Client: The target is an ABM domain-containing protein from Terriglobales, possibly a single domain of it: MFVLHVELKVKTGLQQALENTYREVFVPAISPQPGFQSANLLRPVEDGADYRLTLVFDNQSLQQAWVATDVHQQVWPQVESQCVGFSAIGYNTV

The starting nanobody is: QVQLVESGGGLVQAGGSLRLSCAASGRTDSIELTGWFRQAPGKERESVAAIIFSDDLTHYADSVKGRFTISRDNSKNTVYLQMNSLKPEDTAVYYCAAISWSGGSRGLYLSYWGQGTQVTVSS

Predicted complex (target, then binder):
Amino acid sequence: MFVLHVELKVKTGLQQALENTYREVFVPAISPQPGFQSANLLRPVEDGADYRLTLVFDNQSLQQAWVATDVHQQVWPQVESQCVGFSAIGYNTV
Amino acid sequence: QVQLVESGGGLVQAGGSLRLSCAASGRTDSIELTGWFRQAPGKERESVAAIIFSDDLTHYADSVKGRFTISRDNSKNTVYLQMNSLKPEDTAVYYCAAISWSGGSRGLYLSYWGQGTQVTVSS
């Protein structure tokens, strides 16, 4: 499987808004995508640490196809606008 | 970073063909996917086709399957969209866009967009 870890540097005061956007907008958009397996948004235990979005797809090609969809172009900006920055690293399961 | 420039647009009669080119420059070794998108007047931009560089797998919108072919020439850092059997509803500005790891958001974001090229299909 392909696993994407996304660190989200959330704008101060927008933590609850990010969590709502994830549940109400992002999850419904990604859930029916080909090869989608799971998503988790992780709230940090430590104040001031970054959130982490964990996405699992059957393979990297299907994750890249998701990024190119009209739906992704409609929903990702809503997540991004609540952040001061983000970064990502991809993994393959052994 | 990466720059993308589209070319090959123009006026063509229905049933005709055009080939669009998306020439990449800069950190072209960082590109992982190139896609074609289009926007007609008064409509939202929609995806048309994409090619994934790791395995050359291609994806197409249902409205263009069997008529359009995406391909690439790695030696020229260029991705093509061959458009056959064109219809008036294919009239739009066509954009290419790329996923690149050089932007720090690997696999998440179409980070680079071209300026667009107009395609007009007359009946």

Where do they meet?

Consultant: The site combines a helical stretch of the target, from Q60 to W76, with strand residues including V6, F86 and A88. All three nanobody CDRs and part of the framework make contact. Numbering is sequential along each chain, rather than following an antibody scheme. Every structure and binding effect here is a prediction, and none is measured.

Client: The first trial is G104→I in CDR3, where the glycine grazes target F86, S87 and A88. What happens?

Consultant: Computed binding is essentially unchanged, and the parent sequence, meaning the best design so far, stays. Isoleucine only brushes the same residues, so its bulk apparently adds little.

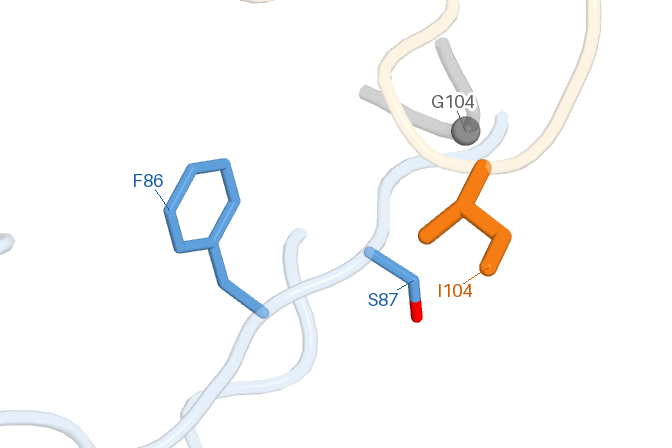
G104→I beside target F86 and S87, with the old side chain gray, the new one orange and target residues blue. Here and below, any dashes link polar atoms that lie close in one sampled model; only those that persist from model to model count as bonds in the text.

Client: And G104→P, at that same lightly touching position?

Consultant: It ranks about level, so glycine remains. Proline just skims target F86, and the loop seems to tolerate its rigidity in this background.

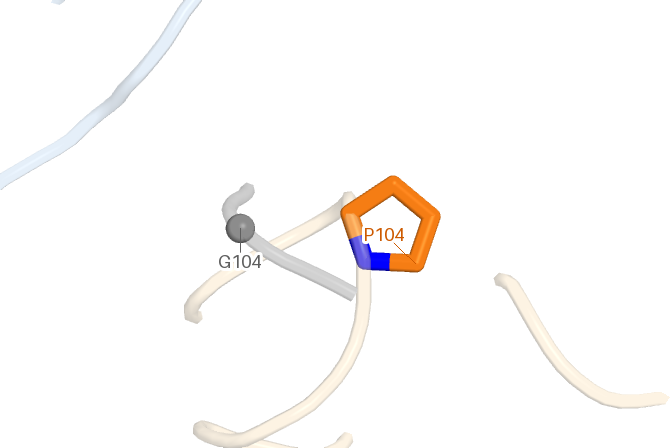
G104→P, with no target residue near enough to draw.

Client: Binder L108 in CDR3 packs against target V6, W76, F86 and A88, and its backbone hydrogen-bonds to H72. What about L108→G?

Consultant: That is predicted to destabilize the complex greatly and is dropped. No reliable pose emerges. Removing the side chain probably leaves a hydrophobic pocket empty and loosens the loop.

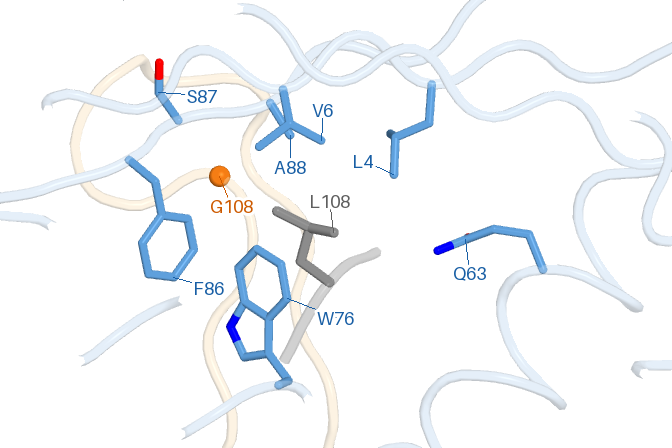
L108→G laid onto the earlier pose, among target V6, W76, F86 and A88.

Client: Next door, binder G107 makes a backbone hydrogen bond to target Q63. How does G107→K fare?

Consultant: It ranks lower, and glycine is kept. The pose is uncertain, but lysine may crowd the helix where the backbone needs to approach closely.

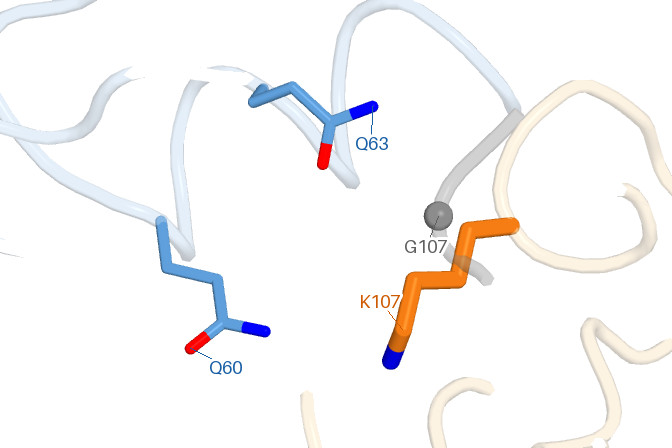
G107→K near target Q60 and Q63.

Client: What about L108→I, reshaping the side chain that lies against target V6, W76, F86 and A88?

Consultant: Computed binding goes up, making this the parent sequence. Isoleucine keeps W76, F86, A88 and the backbone bond to H72, while binder S47 gains a hydrogen bond to target D70. Branching nearer the backbone may suit the pocket while preserving the hydrophobic bulk that glycine lacks.

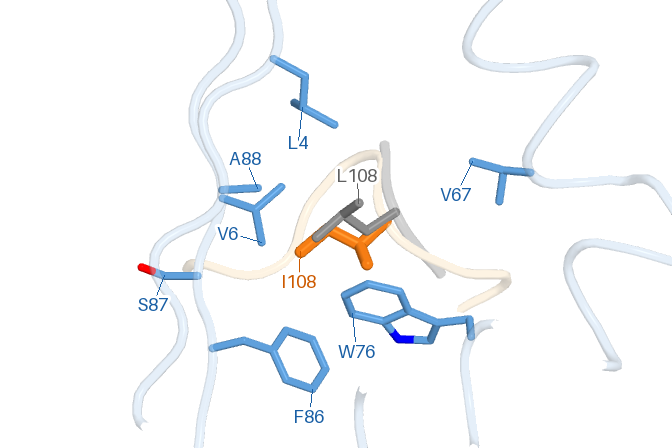
L108→I among target V6, W76, F86 and A88.

Client: Suppose G107, with its backbone bond to target Q63, takes a hydrophobic side chain, G107→L?

Consultant: The design ranks far lower and is set aside, with no dependable pose. Since charged and hydrophobic replacements both lose, the position likely needs glycine's small size or backbone freedom.

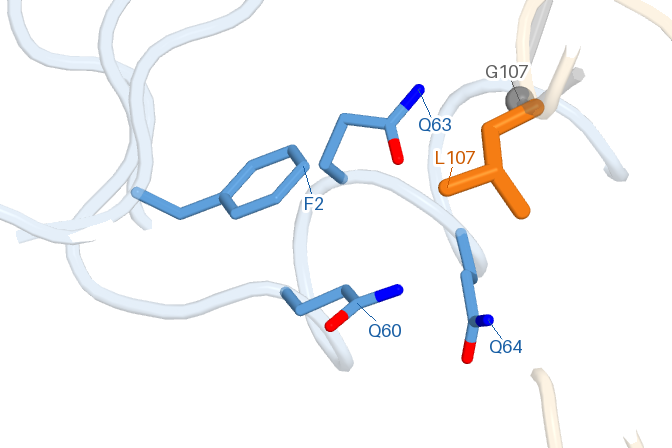
G107→L near target Q60, Q63 and Q64.

Client: In CDR2, D55 hydrogen-bonds to target S61. What does D55→S do?

Consultant: Computed binding goes down sharply, so aspartate stays. The model cannot place this variant confidently. Serine can also hydrogen-bond, but may lack the reach or the strong acceptor that a carboxylate provides.

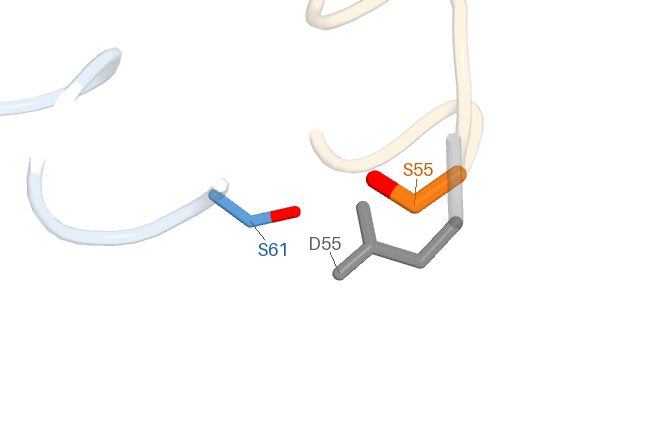
D55→S beside target S61.

Client: Now L33→M with I52→L. In CDR1, L33 rests on target Q64 and A68, and in CDR2, I52 rests on S61 and Q64.

Consultant: Together they are predicted to destabilize the complex severely, and neither is kept. There is no trustworthy pose. Both may disturb packing around Q64, but this trial cannot separate their effects.

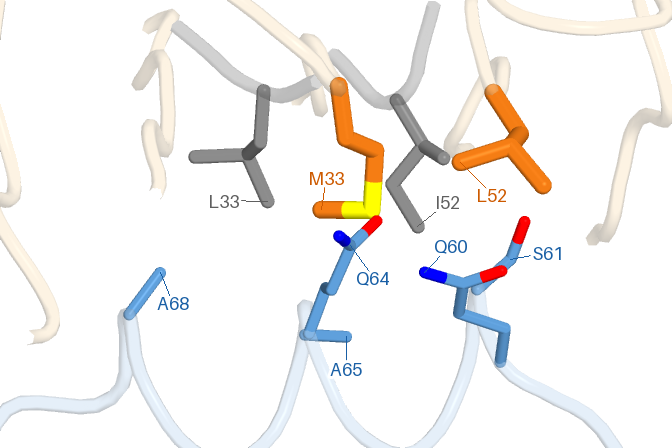
L33→M and I52→L near target S61, Q64, A65 and A68.

Client: And I52→V alone, shortening that side chain against target S61 and Q64?

Consultant: It ranks higher and joins the parent sequence. Valine retains both contacts, while binder S47 trades a hydrogen bond to target D70 for one to the A68 backbone. The smaller residue may let the binder settle differently in this background.

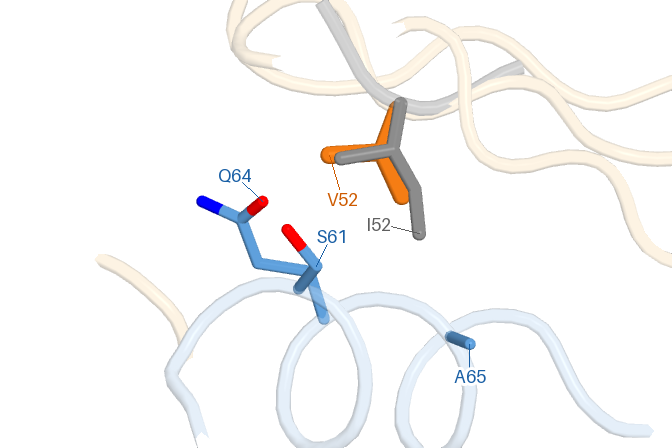
I52→V beside target S61, Q64 and A65.

Client: Binder G104 now forms a backbone-to-backbone hydrogen bond with target A88. How does G104→P do here?

Consultant: This time computed binding goes down, and glycine stays. Proline keeps the bond and packs against target S87, so the contacts do not explain the loss. Its ring may strain the loop's present conformation.

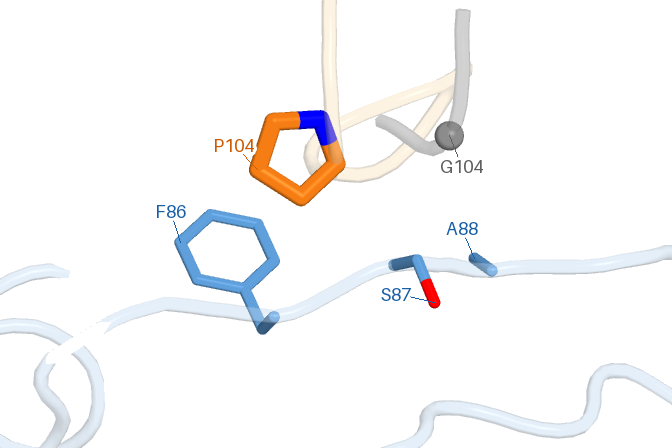
G104→P beside target F86, S87 and A88.

Client: Next come S105→A and R106→P in CDR3. The serine lightly touches target F86, and the arginine grazes A88.

Consultant: The pair is predicted to stabilize the complex, and both are carried forward. Alanine packs against F86, while proline still only brushes A88. A methyl group suits an aromatic face and proline may stiffen the loop, but neither mutation can be credited alone.

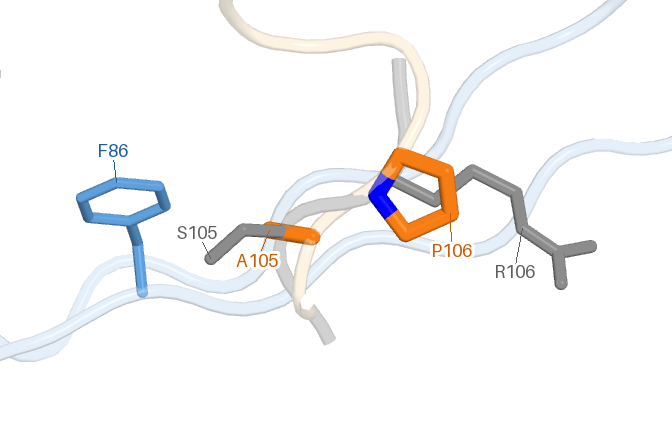
S105→A and R106→P near target F86.

Client: Binder I99, also in CDR3, sits against target Q64 and V67. What about I99→L?

Consultant: Computed binding goes up, and the parent sequence takes leucine. It holds both contacts, and binder L110 now packs on V67 too. Moving the branch outward may let the two side chains share that hydrophobic spot.

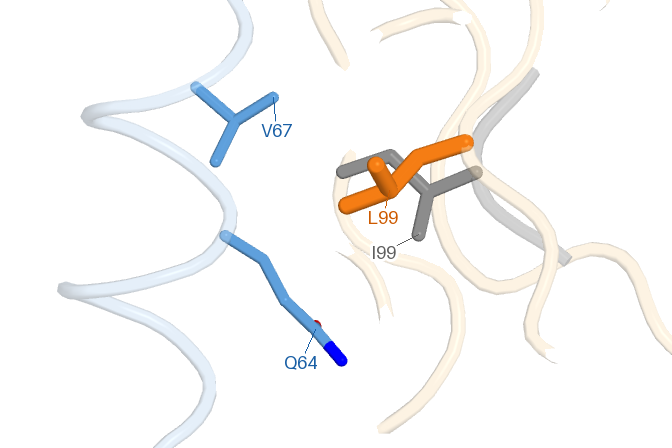
I99→L beside target Q64 and V67.

Client: What if that CDR3 leucine on target V67 becomes aromatic, L110→F?

Consultant: It ranks lower and is discarded. Phenylalanine reaches both V67 and A68, and contacts appear elsewhere, but binder L33 loses target A68 and binder L99 loses Q64. The ring probably displaces neighbors that already fit.

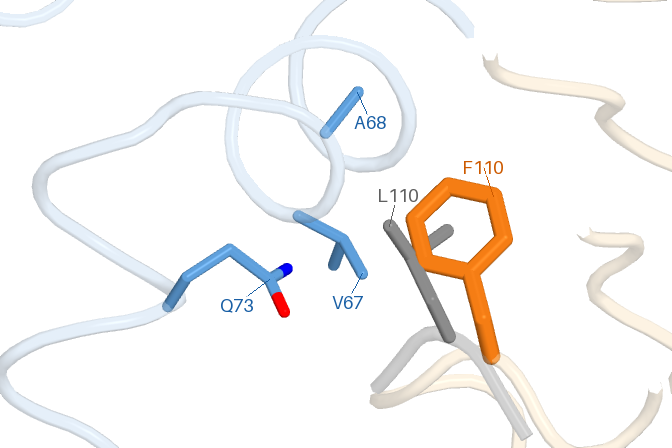
L110→F near target V67, A68 and Q73.

Client: And G104→P together with L110→F? G104 now has no steady target contact, and L110 lies on V67.

Consultant: Computed binding goes down steeply, leaving the parent sequence in place. Proline finds no steady contact either, and phenylalanine brings the same losses at L33 and L99. The drop exceeds that of L110→F alone, suggesting that proline adds a cost through loop shape.

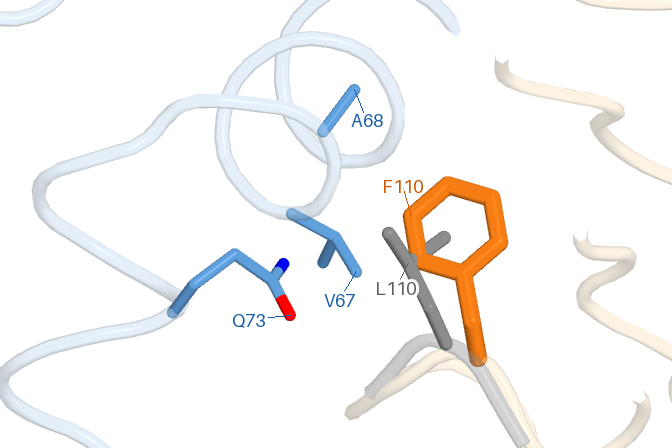
L110→F near target V67, A68 and Q73.

Client: How about L33→M by itself, where leucine touches target Q64 and A68?

Consultant: It is predicted to destabilize the complex, so leucine is retained. Methionine keeps A68 but loses Q64, and binder L99 loses target V67. An unbranched, flexible chain seems to support this cluster less well.

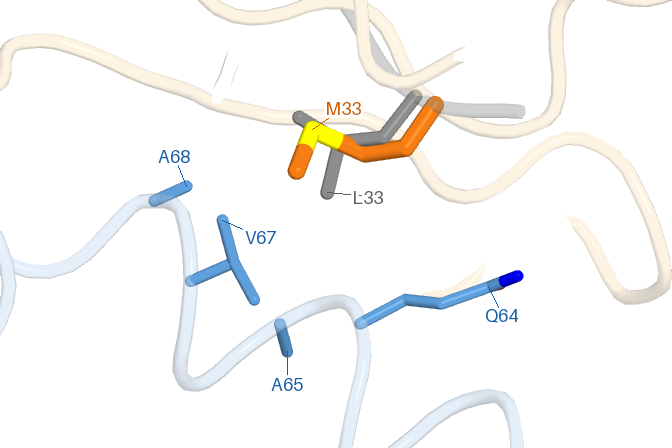
L33→M near target Q64, V67 and A68.

Client: And the reversal V52→I, where valine contacts target S61 and Q64?

Consultant: It ranks about the same, and valine stays. Isoleucine adds target A65, and other contacts shift both ways, including loss of the binder G107 bond to Q63. Valine's earlier advantage apparently depends on the surrounding sequence.

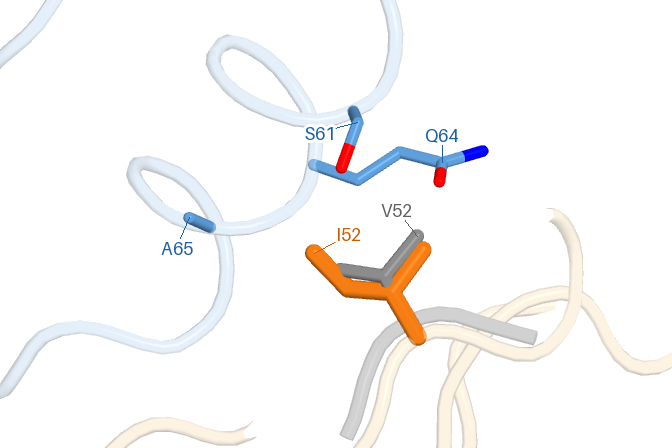
V52→I beside target S61, Q64 and A65.

Client: Which design comes out best overall?

Consultant: The one carrying I52→V, I99→L, S105→A, R106→P and L108→I. It ranks far higher than the start, with a confidently predicted interface: QVQLVESGGGLVQAGGSLRLSCAASGRTDSIELTGWFRQAPGKERESVAAIVFSDDLTHYADSVKGRFTISRDNSKNTVYLQMNSLKPEDTAVYYCAALSWSGGAPGIYLSYWGQGTQVTVSS

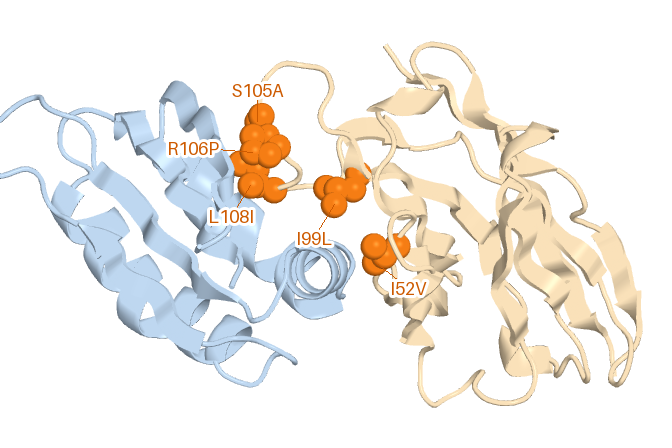
The whole final complex, with the target pale blue, the binder pale orange and side chains that differ from the start as orange spheres.

Client: So what does this target want from a binder?

Consultant: The predictions favor a branched hydrophobic anchor at binder position 108, with isoleucine the best tried. In the final model it fills the pocket of target L4, V6, W76, F86 and A88, while its backbone bonds to H72. Beside it, they favor G107 for the close approach to Q63, and A105 with P106 as a pair.

Along the helix, they favor aliphatic packing, with binder L33, L99 and L110 covering target Q64, V67 and A68, and valine or isoleucine at 52 against S61 and Q64. Binder D55 is the preferred polar partner for S61. Binder E32, F37 and S47 also make contacts, but go untested.

They argue against emptying the pocket, putting long side chains at 107, or using serine at 55, methionine at 33 or phenylalanine at 110. Proline at 104 is neutral at best. Extra contacts alone do not raise predicted binding, and the gains mostly come from modest reshaping of hydrophobic side chains already at the interface.